Reshaping a nanobody against a Nocardia DUF6968 protein

The starting design is a 125-residue nanobody that lays its three binding loops, the CDRs, across a strand, a helix and nearby loops of a DUF6968 family protein from Nocardia. All structures and binding effects here are computed, not measured.

Target sequence: MNAREFGPPLGTRTVATASGSVDVTIGRPRQDSARPRIYLCPYRIGDRADAYAEGIDQVHALMSAIHSVSAILKIPRDWPGN

Starting nanobody: QVQLQESGGGLVQAGGSLRLSCAASGRTFGRLSMGWFRQAPGKEREFVAAITFLGDTTKYVDSVKGRFTISRDNSKNTVYLEMNSLKPEDTAVYYCGAAYTGSRGITAAELYAYWGQGTQVTVSS

The two are predicted to dock like this:
């Protein structure tokens, strides 16, 4: 995913993990033009991952991105509030 | 937390058929995209097939196109892999995975959040 596809981020945080610190960027959820019933939330995990999470609306897509980060980095699902 | 349980593996003769199932338990914000991967002894885990959470997009590795069909029943939180015309080279442990990612990256194992423990498929010649 390139910078134009990602768009302006919602936020960036450096997250401590068992294997060191990694920058996490969460993008803005948006409707998929190819599949209008789907919402996409871009996210980036350091240089490991650059992907879209999916949901049935913007909130669901955002939470999917947060949960994806939790699963990939093996950190608690409530990591954003900690 | 999502727990995944595969079933349906076994021993089958070449040309035969098997149907794998993967049941998911637990949900937080809807359904996940689901994929099947396989790993033969001494090889890396390879992508086989995947289906997005609405079921609107499927992807297959070229070696199984026309022989394998992935499907899902969202009312049962279950994904299936119908395997026909099986060949000895299909012999592997088959793993079910679940991901929050969309159709981009659905073939990338590193983007899968949850994994089952695997089911053995052995195809004899």

Numbering runs sequentially along each chain, without an antibody scheme. CDR3 pairs its backbone with the target strand at Tyr52 and Glu54 and leans on the helix around Ser64. CDR2 meets the target's Arg35 and Ile38, while CDR1 reaches its His67. Each round is compared with the baseline, the best design so far.

Round 1 combines Phe29Gln and Leu54Val. The binder's Phe29 rests on target His67, and its Leu54 on target Ile38. Versus the baseline, the variant is probably the weaker binder. No reliable pose emerges. Both substitutions remove hydrophobic surface, and either could be responsible.

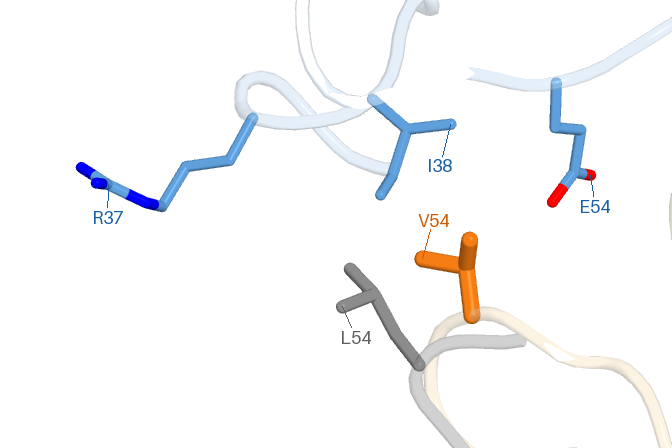
Leu54Val beside target Arg37, Ile38 and Glu54, with the old side chain gray, the new one orange and target residues blue. Throughout, dashed lines are the polar contacts of just the one model drawn; the text follows the consensus of the predictions, so the two can differ.

Round 2 tries Tyr100His and Leu111Ala in CDR3. Tyr100 lies against target Ser64, His67 and Ser68 and pairs backbones with Glu54, while Leu111 covers target Ala49 and Ala51. The predicted outcome is a loss of affinity. The new contacts are uncertain, though smaller side chains may fill these surfaces less well.

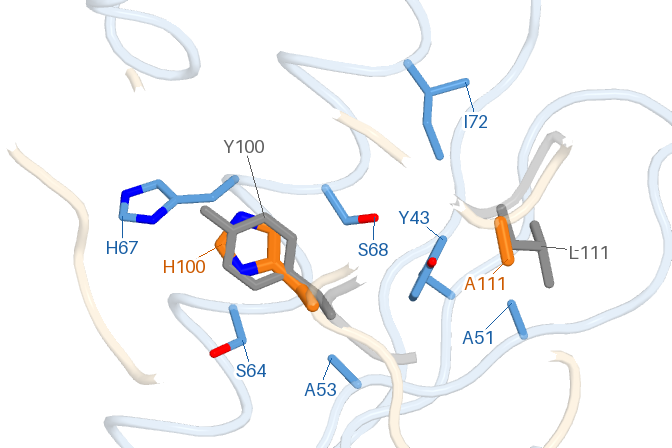
Tyr100His and Leu111Ala among target residues including Ala51, Ser64, His67 and Ser68.

Round 3 makes Tyr100Gly alone, removing the ring that lies on the target helix. Binding is predicted to be impaired. The variant cannot be placed with confidence, but glycine plausibly gives up the packing and loosens the backbone that pairs with target Glu54.

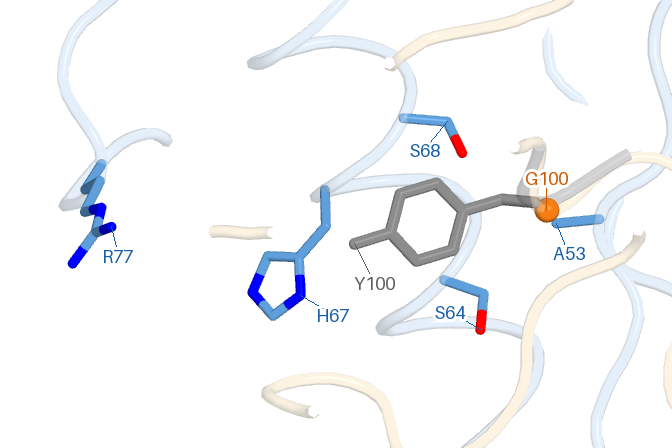
Tyr100Gly near target Ala53, Ser64, His67 and Ser68.

Round 4 pairs Tyr100Phe, at that same helix contact, with Arg104Gly. The binder's Arg104 forms a salt bridge with target Glu5 and leans on Tyr52. In the model, the variant looks neither better nor worse, so the baseline stays.

The pose shifts, setting Phe100 against target Met63, Ser64 and His67, and binder Arg31 against target Ile56 and His60. Gly104 only grazes target Glu54, and binder Leu54, Asp56 and Thr101 lose contacts. Gains and losses may cancel.

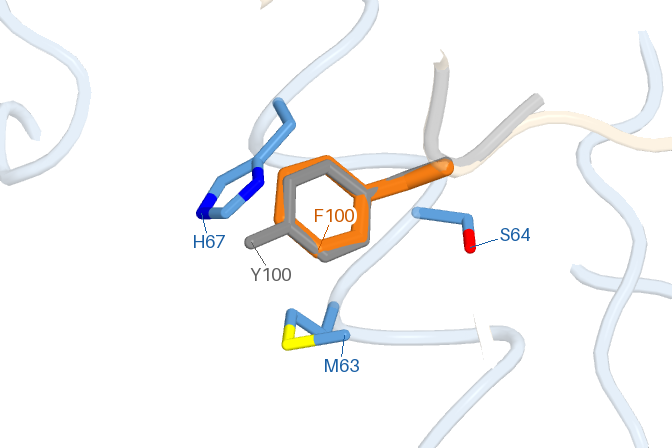
Tyr100Phe with target Met63, Ser64 and His67, the old binder laid onto the new pose.

Round 5 makes Leu111Val, shortening the side chain over target Ala49 and Ala51. Predicted binding is about the same, and the substitution is not kept. The pose is uncertain, but a smaller hydrophobic residue seems tolerable here.

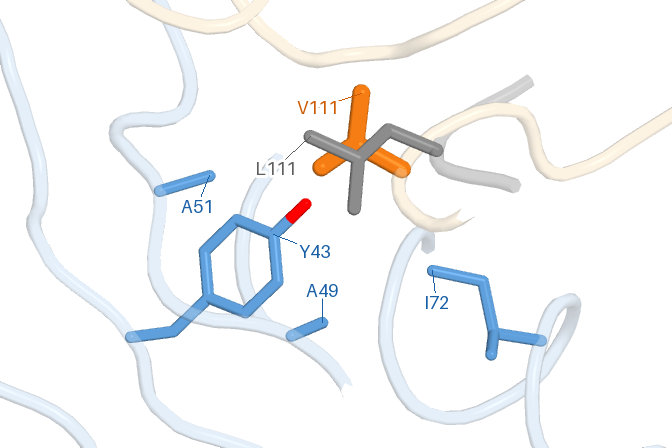
Leu111Val with target Tyr43, Ala49, Ala51 and Ile72.

Round 6 tries Asp56Trp in CDR2, where the aspartate forms a salt bridge with target Arg35. Computationally, the variant binds less favorably than the baseline. There is no dependable pose, but a neutral ring cannot supply the negative charge that complements arginine, a likely cost.

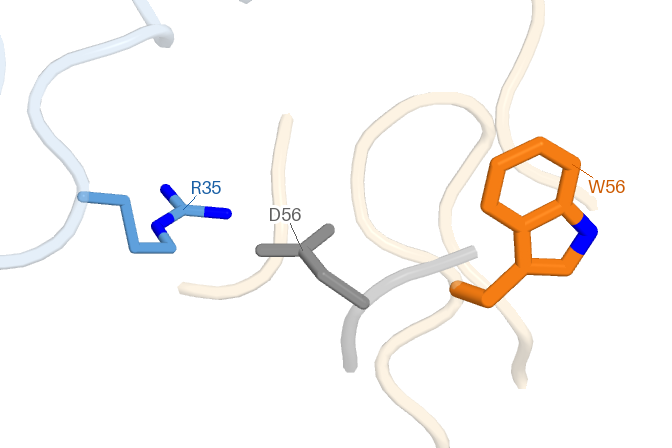
Asp56Trp beside target Arg35.

Round 7 puts two charges into CDR1 with Thr28Glu and Ser33Lys. Thr28 has no consistent partner, and Ser33 just brushes target Glu54. This variant is expected to be the weaker binder. Lysine near a glutamate sounds attractive, but no clear pose emerges, and the contacts do not explain the result.

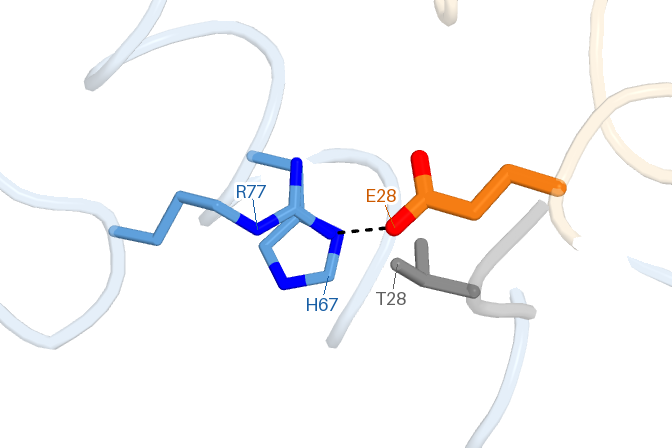
Thr28Glu with target His67 and Arg77.

Round 8 tests Arg104Gly alone, removing the side chain that meets target Glu5 and Tyr52. The prediction is essentially no change in affinity, and the starting design remains the baseline. Again the pose shifts: binder Arg31 gains target His60 and binder Leu54 gains target Ile56, while the salt bridge to target Arg35 is among the losses. Arg104 appears dispensable, perhaps because the new pose compensates.

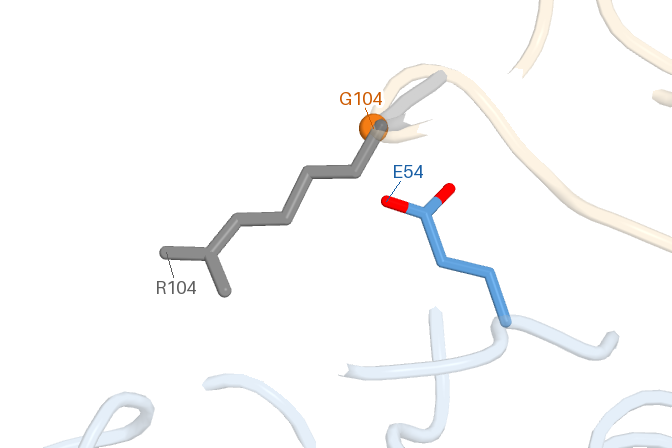
Arg104Gly near target Glu54, the old binder laid onto the new pose.

Round 9 makes Ala113Pro, late in CDR3, where alanine only skims target Ala71. Modelled binding is improved, and this becomes the baseline. Pro113 nestles against target Ala71 and Ile72, binder Tyr114 joins it on Ala71, and binder Ser103 gains a hydrogen bond to target Arg35. Proline probably suits this nonpolar patch of helix, and its ring may also steady the loop.

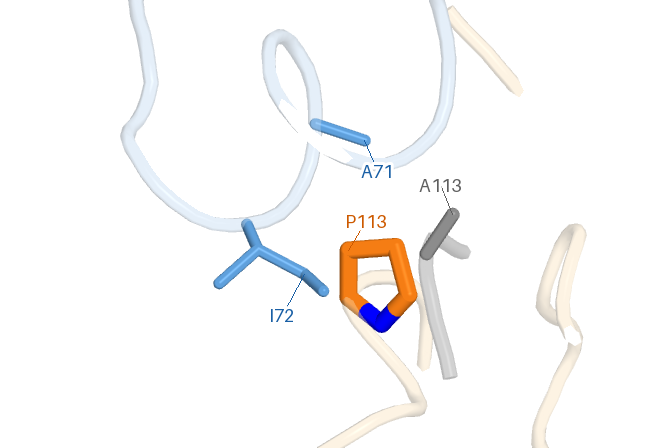
Ala113Pro with target Ala71 and Ile72.

Round 10 tries Gly102Ile, at a residue whose backbone hydrogen bonds to that of target Tyr52. In the model, it looks like a far worse binder than the baseline. No trustworthy pose results. A branched side chain may crowd the strand or disfavor a backbone shape that glycine adopts easily.

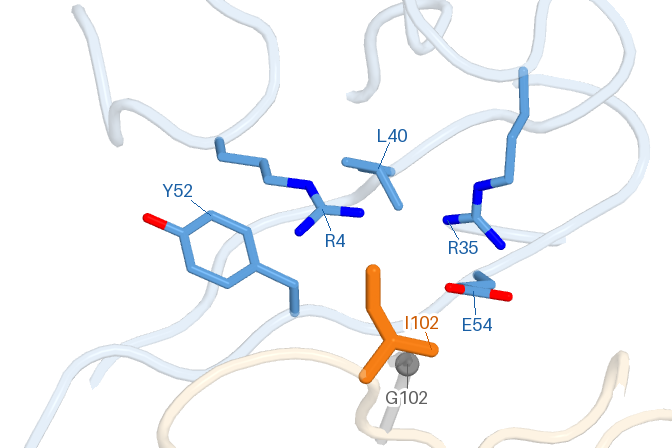
Gly102Ile among target Arg4, Arg35, Leu40, Tyr52 and Glu54.

Round 11 combines Phe53Leu and Ser103Trp. Phe53 touches target Ile38, Glu54, Gly55, Ile56 and His60, while Ser103 hydrogen bonds to target Arg35 and, through its backbone, Glu54. Predicted binding is stronger, and both substitutions are carried forward.

Leu53 keeps only target Glu54, but Trp103 lies against target Arg4 and Tyr52, as binder Arg104 leaves that tyrosine. Binder Leu54 and Thr101 pick up packing with target Arg37 and Tyr52 respectively, and Tyr100 regains its backbone bond to the strand. Tryptophan's broad ring suits arginine and aromatic neighbors, though neither substitution can be credited alone.

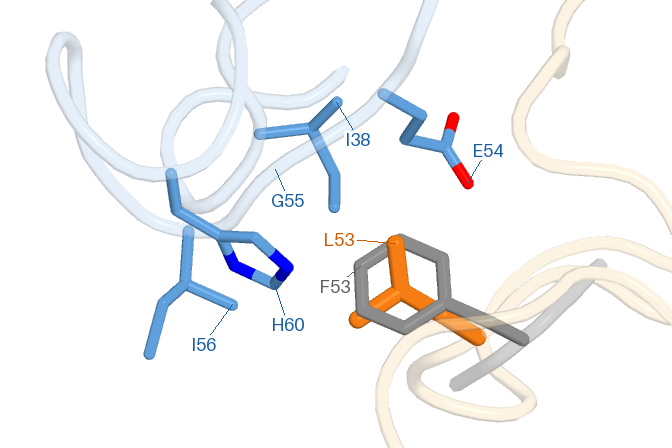
Phe53Leu with target Ile38, Glu54, Gly55, Ile56 and His60.

Round 12 brings Arg31Pro and Tyr100Thr. Arg31 rests on target His60, and Tyr100 spans the target's strand and helix. Computationally, the variant binds far less favorably, and its placement is unresolved. Losing the aromatic ring would fit rounds 2 and 3, though proline could also distort CDR1.

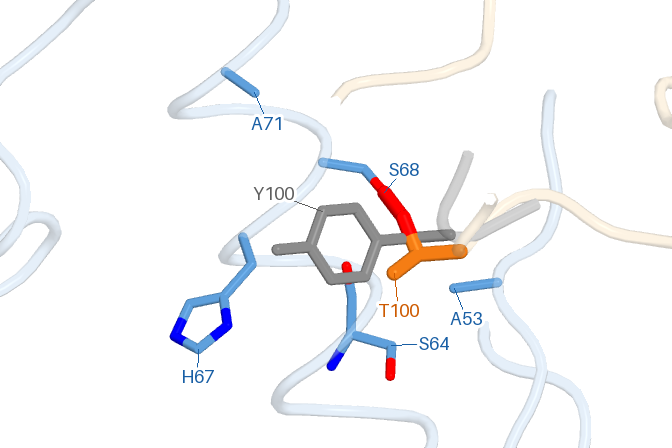
Tyr100Thr near target Ser64, His67, Ser68 and Ala71.

Round 13 pairs Ser33His, at the light contact with target Glu54, with Asp56Phe, at the salt bridge to target Arg35. Against the baseline, this is predicted to be much the weaker binder. Without a firm pose, lost charge at position 56 and crowding at 33 both remain possible causes.

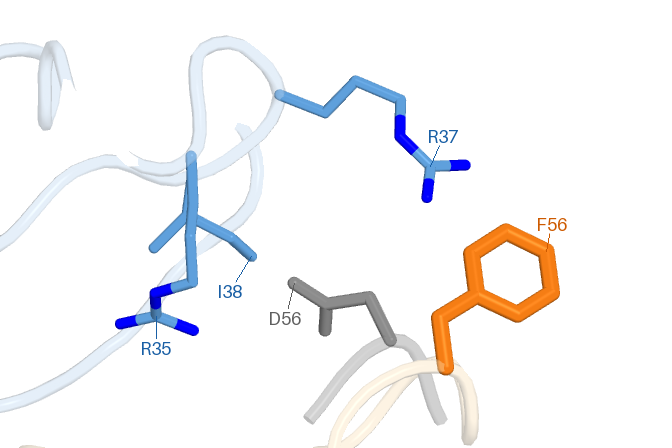
Asp56Phe with target Arg35, Arg37 and Ile38, the variant laid onto the earlier design's pose.

Round 14 changes only the partner of target Arg35, with Asp56Thr. The predicted outcome is a large loss of affinity. Thr56 finds no lasting contact and binder Thr101 slips off target Tyr52, although binder Arg104 and Glu110 gain target Tyr52 and Arg48 respectively. Small and large neutral replacements have now both fared poorly, which points to the missing charge more than to size.

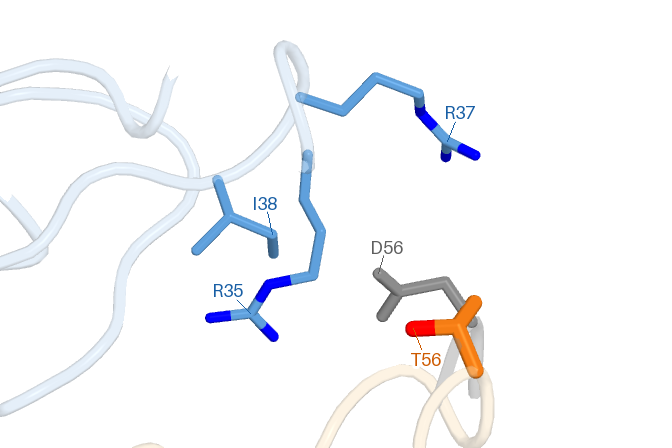
Asp56Thr with target Arg35, Arg37 and Ile38.

Round 15 tries Thr57Gln and Pro113Leu. Thr57 sits at the fringe of target Arg35, and Pro113 covers target Ala71 and Ile72. Computed binding is severely impaired, with no settled pose. Leucine is hydrophobic but lacks proline's backbone constraint, which may matter, although the glutamine could share the blame.

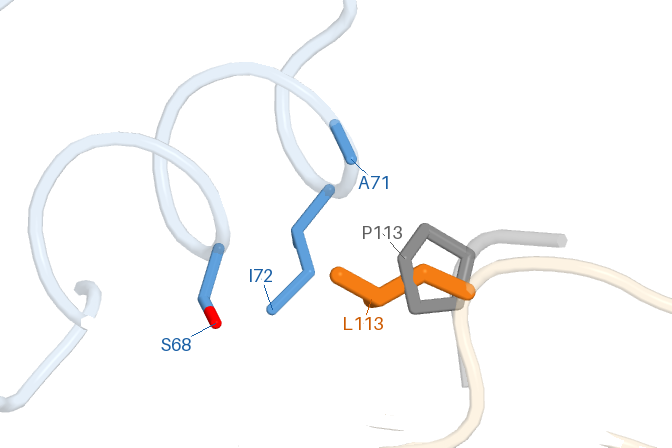
Pro113Leu with target Ser68, Ala71 and Ile72.

Round 16 makes Arg31Ser, where the arginine leans on target His60. In the model, the variant looks like a better binder, and it becomes the baseline. Ser31 hydrogen bonds to that histidine, while binder Thr101 loses its packing against target Tyr52. A short hydroxyl group may engage His60 without the cost of ordering a long, charged chain.

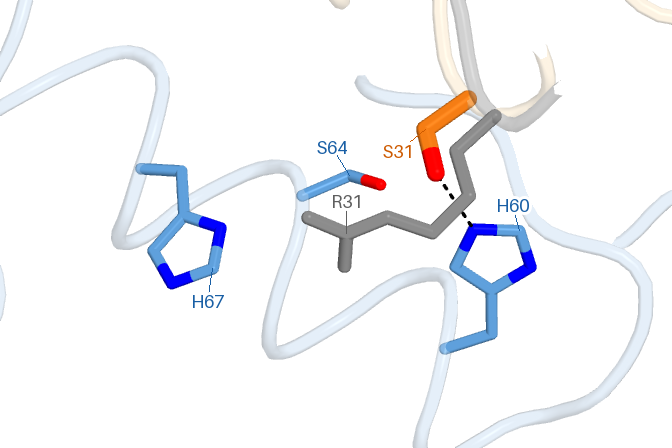
Arg31Ser with target His60, Ser64 and His67.

Round 17 swaps a hydroxyl for a methyl with Thr101Val. The threonine makes only glancing contact with target Tyr43, Ala51, Tyr52 and Ala53. Binding is expected to be weaker. Val101 sits more closely against target Tyr43 and Tyr52, but binder Thr52 loses target Glu54. The contacts offer no clear explanation.

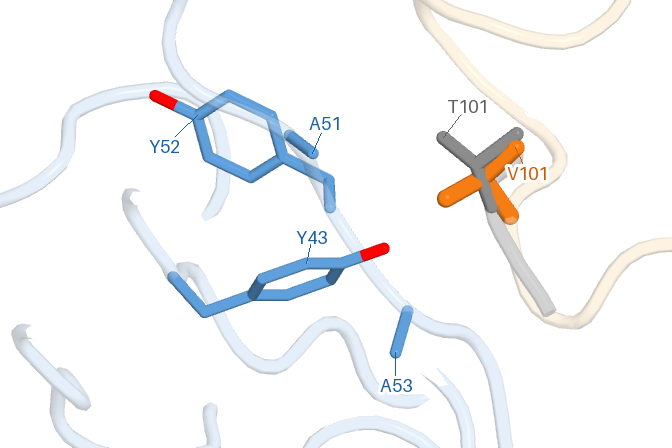
Thr101Val with target Tyr43, Ala51, Tyr52 and Ala53.

Round 18 tries Ser31Leu, replacing the hydrogen bond partner of target His60. Computationally, it binds far less favorably than the baseline, and its pose is unclear. Leucine's side chain cannot make that bond. Since the larger arginine was accommodated here, polarity or branching seems likelier to matter than size alone.

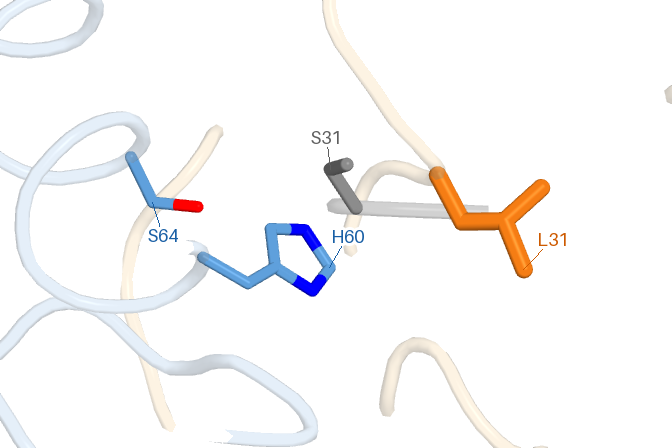
Ser31Leu with target His60 and Ser64.

The best design is the one from round 16, carrying Arg31Ser, Phe53Leu, Ser103Trp and Ala113Pro. It is predicted to bind far better than the start, with a confidently modelled interface.

Final nanobody: QVQLQESGGGLVQAGGSLRLSCAASGRTFGSLSMGWFRQAPGKEREFVAAITLLGDTTKYVDSVKGRFTISRDNSKNTVYLEMNSLKPEDTAVYYCGAAYTGWRGITAAELYPYWGQGTQVTVSS

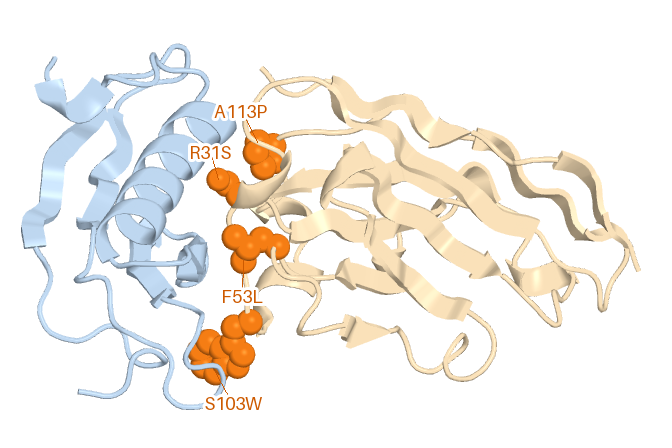
The final complex, with the target pale blue, the binder pale orange and side chains that differ from the start as orange spheres.

The predictions favor a binder whose CDR3 pairs backbones with target Tyr52 and Glu54, keeping glycine at 102 and a tyrosine or similar ring at 100 against the helix. Around that core, they favor aspartate at 56 for target Arg35, a small hydrogen bonding residue at 31 for target His60, and proline at 113 for target Ala71 and Ile72. Tryptophan at 103, against target Arg4 and Tyr52, is favored together with leucine at 53.

Binder position 104 can do without its arginine, and 111 accepts valine, at least in the starting design. The predictions argue against neutral residues at 56, bulk at 102, small or more polar replacements at 100, and hydrophobic replacements for the hydroxyl side chains at 31 and 101.